User: My target is a DUF1934 domain-containing protein from Fusobacterium: MRINLILESRELGGEPDIKAVPAIKKIGENSISYKFIDDFGKTSIEIFKNSAIISREGTAKCSMILKKGINTPFDYVTEYINTSFDLFTKEFDISEGGFKAVYVMYQNGELINEINLSVYEK

My starting binder is a nanobody: QVQLVESGGGLVRTGGSLRLSCAASGSIRSIVAYKWYRQAPGLQREWIATIYTNGVTKYASSVEGRFTGSRENEETVYLYLNNLEPEDTAVYYCEVETVNPLFPYWGQGTQVTVSS

Where does it sit?

Model: Mostly against the target's strands. Numbered sequentially along each chain, binder CDR3 residues 99 to 103 cover a largely hydrophobic surface including target L7, I45, I54 and L117, bordered by D17, K19 and R56. CDR2 meets target T78, Y80 and I81. Every structure and outcome here is predicted, and none is measured.

User: Binder S30 grazes target I112, F103 lies across target L7 to S9 and D17 to K19, and Y105 brushes target E11 and D17. After S30→G/F103→L/Y105→F, does binding go down?

Model: No, predicted binding stays level, so the starting design remains the current lead. G30 has no stable partner, L103 loses target L7 and I18, and F105 rests on target D17.

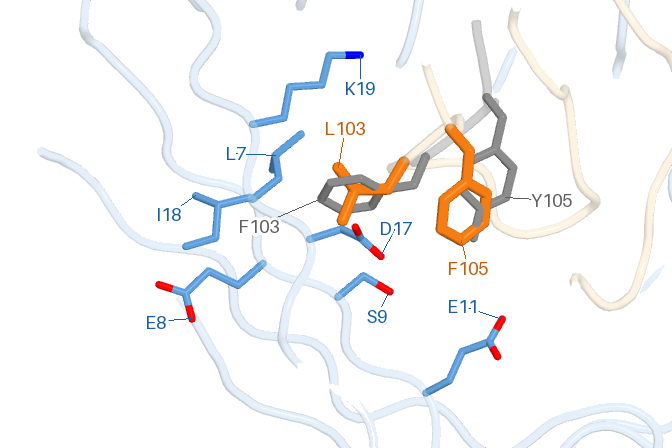
F103→L/Y105→F near target L7, D17 and K19, with old side chains gray, new ones orange and target residues blue. Only one of the repeated predictions is pictured each time, with dashes for its possible hydrogen bonds; only those that persist from model to model count as bonds in the text.

User: Binder V32 touches target Y76, Y52 meets target T78, Y80 and I81, and P101 sits on target I54 and M64. What would you expect from V32→A/Y52→E/P101→W?

Model: Expect weaker binding, likely. No reliable pose emerges, so contacts cannot show which mutation is responsible.

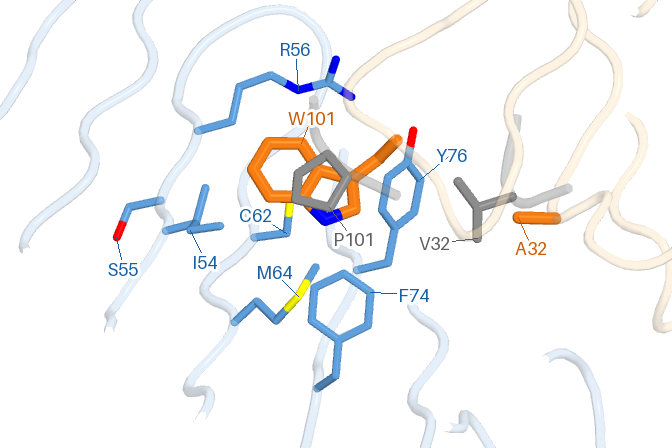
P101→W/V32→A near target I54, M64 and Y76.

User: Would ordering P101→D/F103→W, replacing the proline on target I54 and the ring spanning target L7 and K19, give me a better binder?

Model: No, a predicted equivalent. D101 lies near the like-charged target D17, and W103 keeps only target K19. New bonds elsewhere, to target E11 and E110, may compensate.

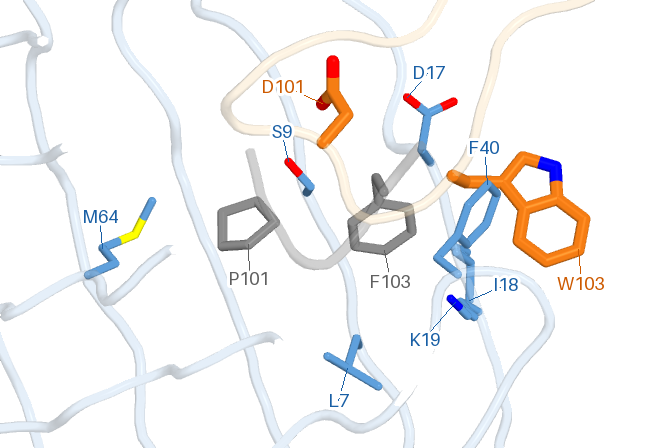
F103→W/P101→D near target D17, K19 and M64.

User: Binder V99 nestles against target F74, F85 and M105. Changing it along with the residues at target I112 and L7, does S30→N/V99→I/F103→L lower binding?

Model: No, computed binding holds steady. N30 stays peripheral, I99 keeps target F85 and M105, and L103 keeps target S9 and D17. These hydrophobic replacements seem tolerated.

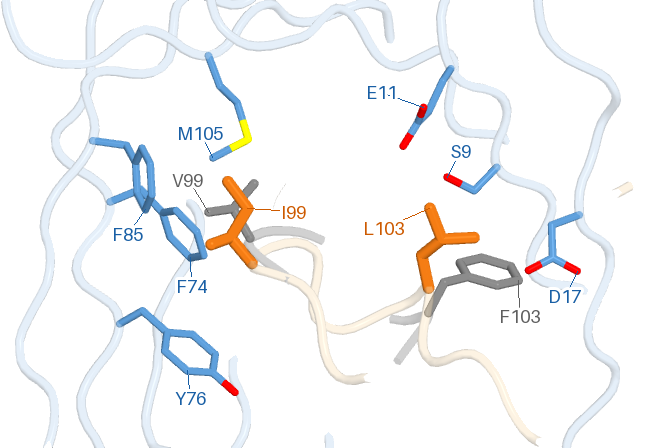
F103→L/V99→I near target S9, D17, F85 and M105.

User: Binder R29 hydrogen-bonds to target N113, while E97 bonds to target Y76 and forms a salt bridge with target R56. What should I expect from R29→L/E97→T?

Model: Expect roughly unchanged binding. Those bonds vanish, though T97 still touches target Y76. New hydrogen bonds from binder Q1 and S27 to target E11 may offset the loss.

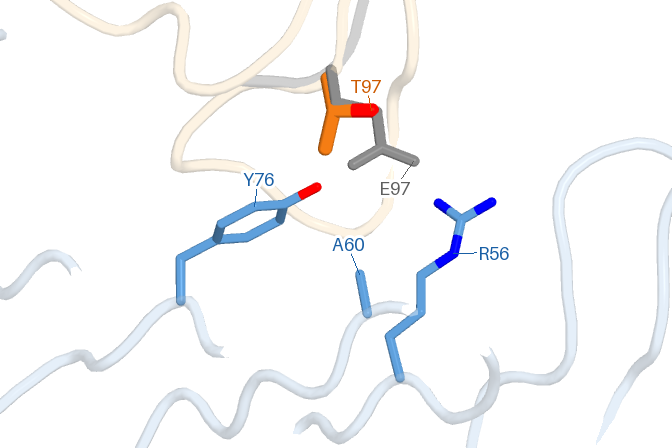
E97→T near target R56 and Y76.

User: Binder A33 skims target Y76, and F103 covers the strands carrying target L7 and D17. Would A33→L/F103→R be an improvement?

Model: No, it is modelled as equivalent. L33 skims target T78. R103 forms a salt bridge with target D17 but approaches the positive target K19, so attraction and repulsion may cancel.

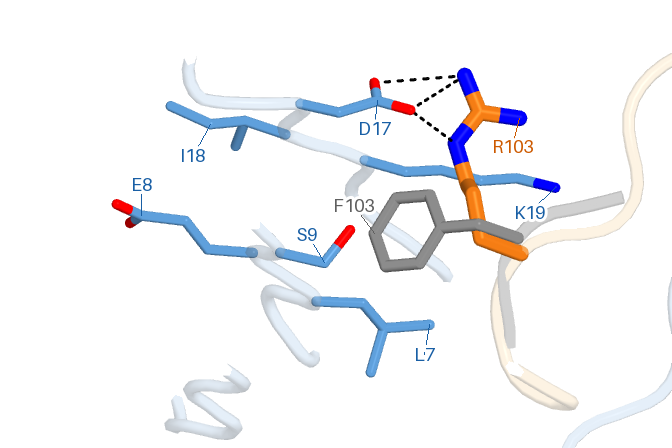
F103→R near target D17 and K19.

User: Binder R29 bonds to target N113, and Y52 rests on target T78, Y80 and I81. Does binding fall after R29→L/Y52→W?

Model: No, predicted binding rises, and this becomes the current lead. W52 keeps those neighbors and adds packing and a hydrogen bond with target Y76, while L29 makes only glancing contact. The larger ring plausibly helps, since R29→L brought no gain in its earlier pairing, but neither mutation is tested alone.

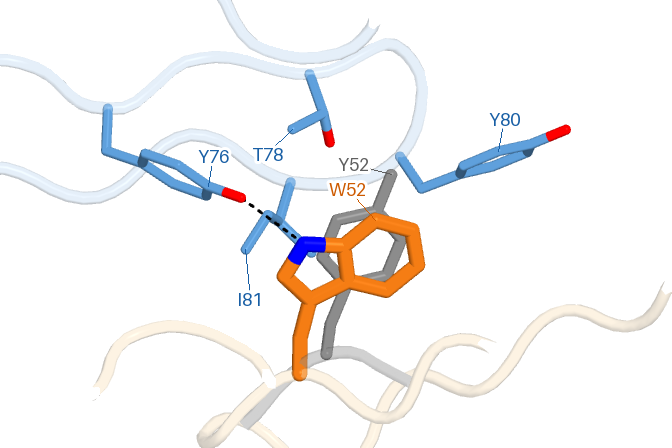
Y52→W near target Y76, T78, Y80 and I81.

User: Binder N100 hydrogen-bonds to target S9. L102 touches target L7, I54 and L117, with its backbone bonded to target K19. What would N100→G/L102→F do?

Model: Expect stronger binding, probably, and both mutations join the current lead. G100 loses its bond, but F102 keeps the leucine's contacts and also reaches target F36, I45 and V119. The ring may fill this hydrophobic pocket more completely, though glycine's flexibility could contribute.

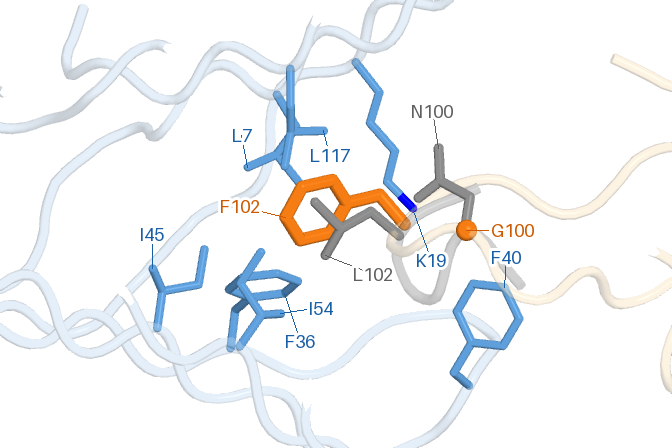
L102→F/N100→G near target L7, F36, I45 and L117.

User: Binder V32 now touches target Y76 and F85, and P104 touches target D39 and F40. Would ordering V32→H/P104→S give me a better binder?

Model: No, a far worse one is predicted. H32 hydrogen-bonds to target Y76 and S104 keeps target F40, but the pose shifts and binder E97 loses target R56 and Y76. Histidine may be too bulky here.

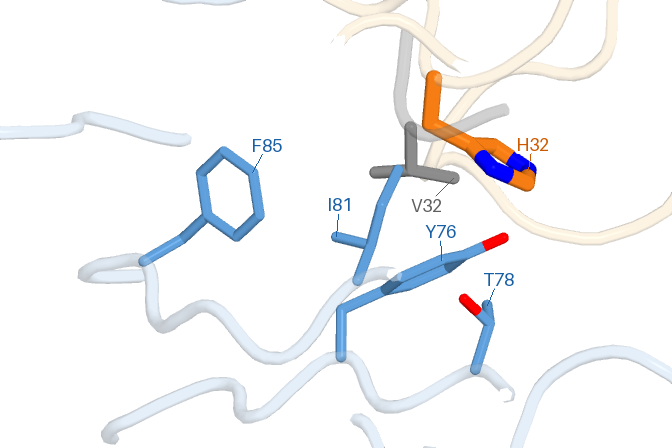
V32→H near target Y76, I81 and F85.

User: Binder E97 bonds to target R56 and Y76, F102 fills the pocket, and F103 spans the target's L7 and D17 strands. Does E97→N/F102→W/F103→Y reduce binding?

Model: Yes, predicted binding drops sharply. N97 loses those bonds, W102 loses target F36 and K19, and binder Y103 moves toward target D38 and F40. The enlarged rings may force the loop to sit differently.

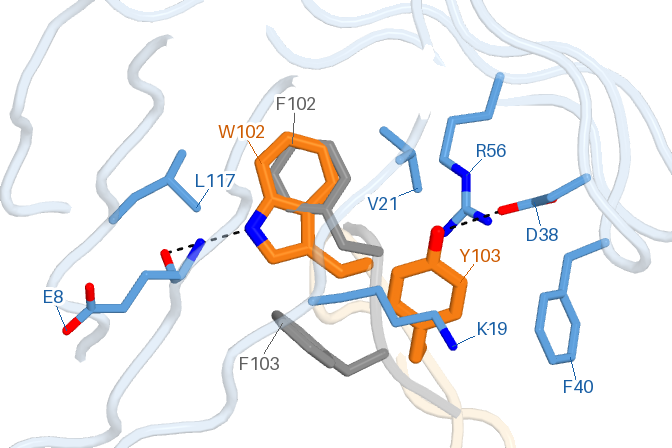
F102→W/F103→Y near target K19, D38, F40 and R56.

User: Binder L29 leans on target E110 and I112, F102 reaches target F36 and V119, and P104 meets target D39 and F40. What do you expect from L29→R/F102→L/P104→S?

Model: Expect weaker binding. R29 gains a salt bridge to target E110 and S104 keeps target F40, but L102 packs against only target I54 and L117. An underfilled pocket is a likely cause.

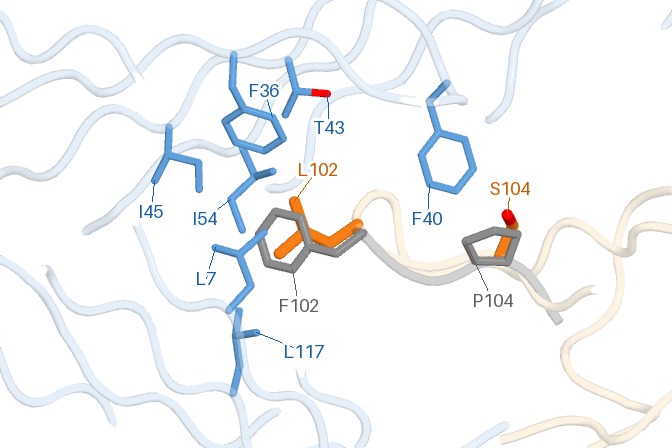
F102→L/P104→S near target F36, F40, I54 and L117.

User: With binder L29 on target E110 and I112, and P101 on target I54, M64 and L117, would L29→N/P101→L be better?

Model: No, it is predicted to be worse. N29 only brushes its neighbors, L101 shifts toward target F74, and binder F102 loses target I45 and V119. Looser packing at either site could explain it.

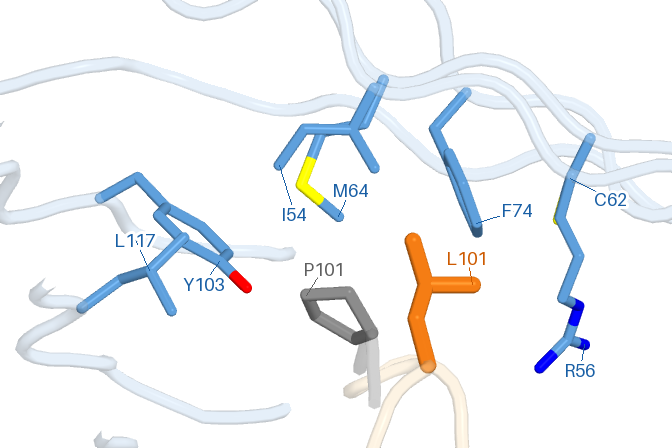
P101→L near target I54, M64 and F74.

User: Take that same proline and binder P104, which touches target D39 and F40. Does binding go down after P101→L/P104→S?

Model: No, it stays level in the prediction, and the current lead stands. L101 contacts target I54, M64 and F74, and S104 keeps target F40. Leucine can apparently fit, depending on the accompanying mutation.

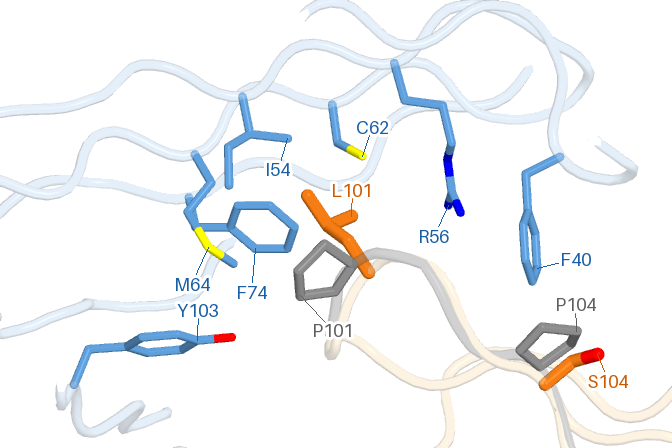
P101→L/P104→S near target F40, I54 and M64.

User: What would you expect from F102→Y/P104→H, changing the ring in the target's pocket and the proline beside target D39 and F40?

Model: Expect weaker binding, likely. H104 hydrogen-bonds to target R56, but Y102 retains only target L7 and I54. Its hydroxyl probably suits the nonpolar pocket poorly.

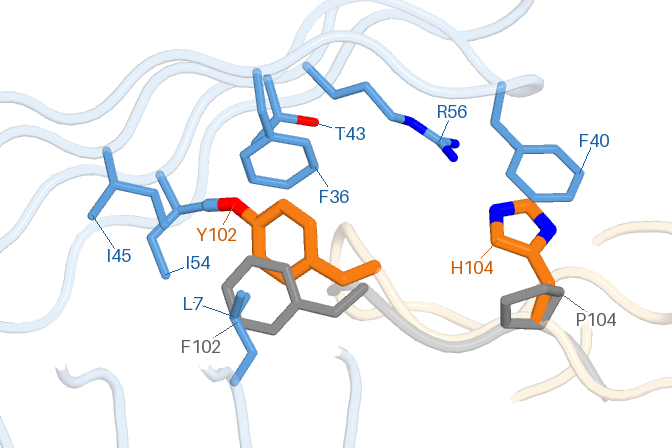
F102→Y/P104→H near target L7, F40, I54 and R56.

User: Binder S27 bonds to target E11, L29 touches target E110 and I112, and F103 lies over target D17 and its neighbors. Is S27→D/L29→D/F103→Y worth ordering?

Model: No, it is predicted to bind far worse. There is no dependable pose to inspect, though new acids near target E11 and E110 could be repelled.

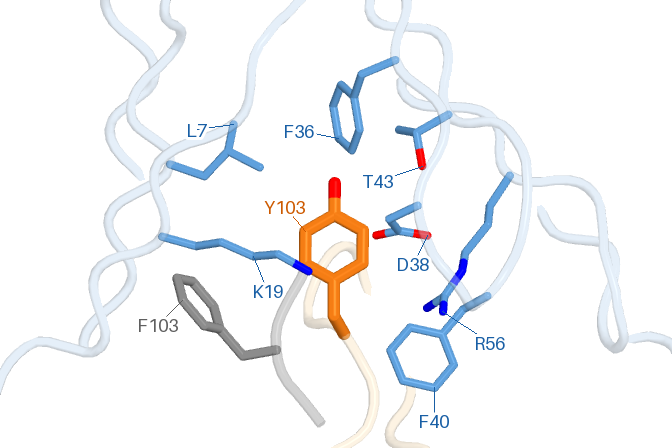
F103→Y near target K19, D38 and F40.

User: Binder V99 sits among target F74, F85 and M105, and P101 against target I54, M64 and L117. Does V99→D/P101→L weaken binding?

Model: Yes, computed binding falls steeply, and the binder cannot be placed with confidence. Since L101 is tolerated in an earlier step, burying a charge at 99 is the likelier problem.

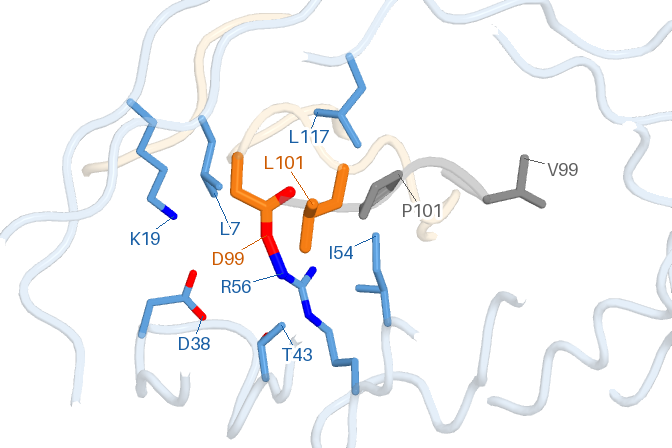
P101→L/V99→D with target I54, R56 and L117.

User: What should I expect from P101→W/P104→Y, replacing the prolines on target I54, M64 and L117 and on target D39 and F40?

Model: Expect much weaker binding. W101 spreads over target I54 to R56, C62 to M64 and F74, and Y104 keeps target F40, but binder F102 loses target I45 and V119. The added bulk may lever it partly out of the pocket.

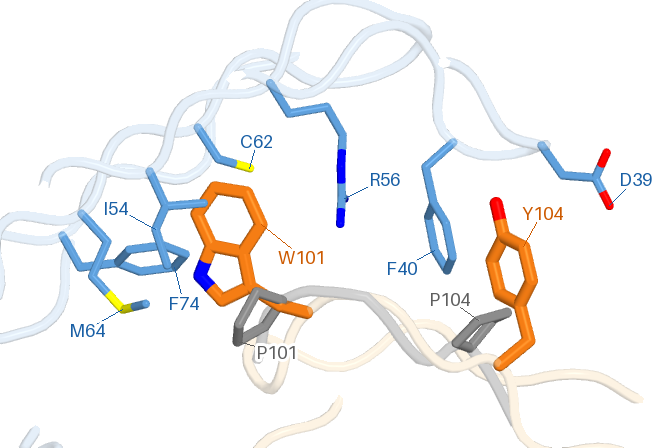
P101→W/P104→Y near target F40, I54, M64 and F74.

User: Binder L29 touches target E110 and I112, G100 grazes target Y103, and P104 meets target D39 and F40. Would L29→R/G100→N/P104→S give me a better binder?

Model: Yes, a better one is predicted, and it becomes the current lead. R29 lies against the oppositely charged target E110, N100 regains its hydrogen bond to target S9, and S104 keeps target F40. Restoring polar contacts while retaining F102 may explain the gain, though this step isolates no mutation.

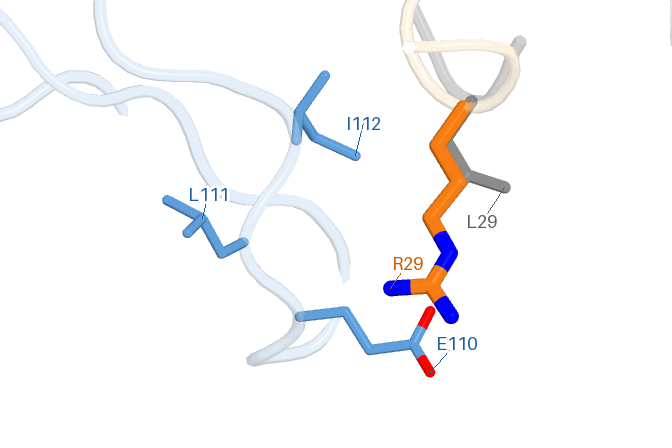
L29→R near target E110, L111 and I112.

User: Binder S27 bonds to target E11, and F103 covers target L7, S9 and D17 to K19. Does binding go down after S27→E/F103→V?

Model: Yes, predicted binding goes down greatly. E27 finds no lasting partner, V103 keeps only target D17, and the pose shifts, with binder Q1 losing target E11 and E15. Charge repulsion and lost packing may both contribute.

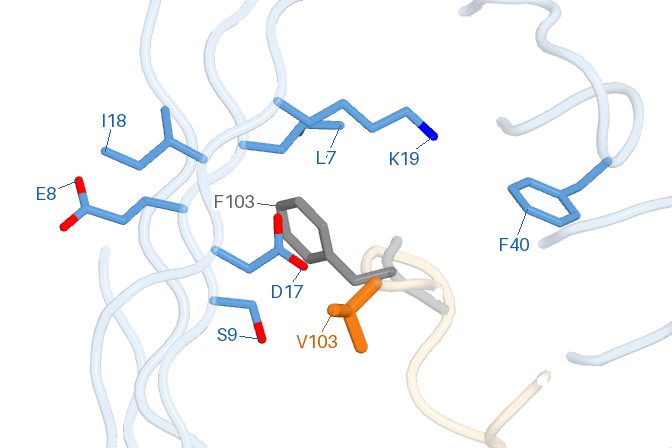
F103→V near target L7, D17 and K19.

User: Which design is best overall?

Model: The current lead, which differs from the start by Y52→W/L102→F/P104→S: QVQLVESGGGLVRTGGSLRLSCAASGSIRSIVAYKWYRQAPGLQREWIATIWTNGVTKYASSVEGRFTGSRENEETVYLYLNNLEPEDTAVYYCEVETVNPFFSYWGQGTQVTVSS

It is predicted to bind far better than the start, with a confidently modelled interface.

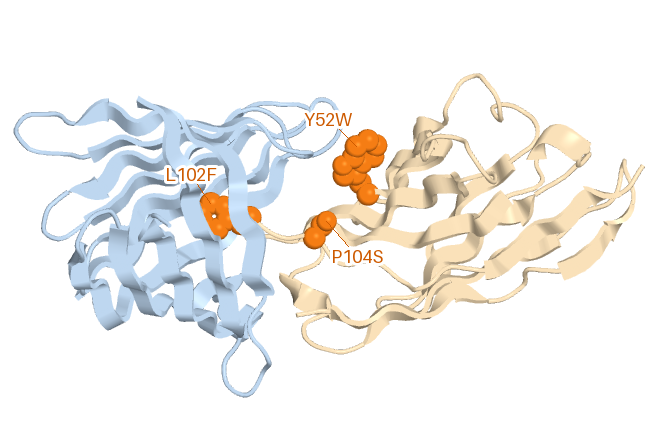
The final complex, with the target pale blue, the binder pale orange and side chains that differ from the start as orange spheres.

User: What does this target want from a binder?

Model: The predictions favor a hydrophobic CDR3 core, with phenylalanine at 102 in the pocket of target L7, F36, I45, I54, L117 and V119. Around it they favor compact nonpolar residues at 32, 99 and 101, and tryptophan at 52 against target Y80 and I81. Binder F103 covers the neighboring strands, although several replacements are tolerated in the starting design.

At the rim, the favored design pairs binder S27 with target E11, R29 with target E110, N100 with target S9, and E97 with target R56 and Y76. A small serine at 104 suffices beside target F40.

Because the mutations come in groups, the warnings are inferences. The predictions argue against acids at binder 27 or 99, histidine at 32, tryptophan at 101, tyrosine or valine at 103, and trading F102 for leucine, tyrosine or tryptophan.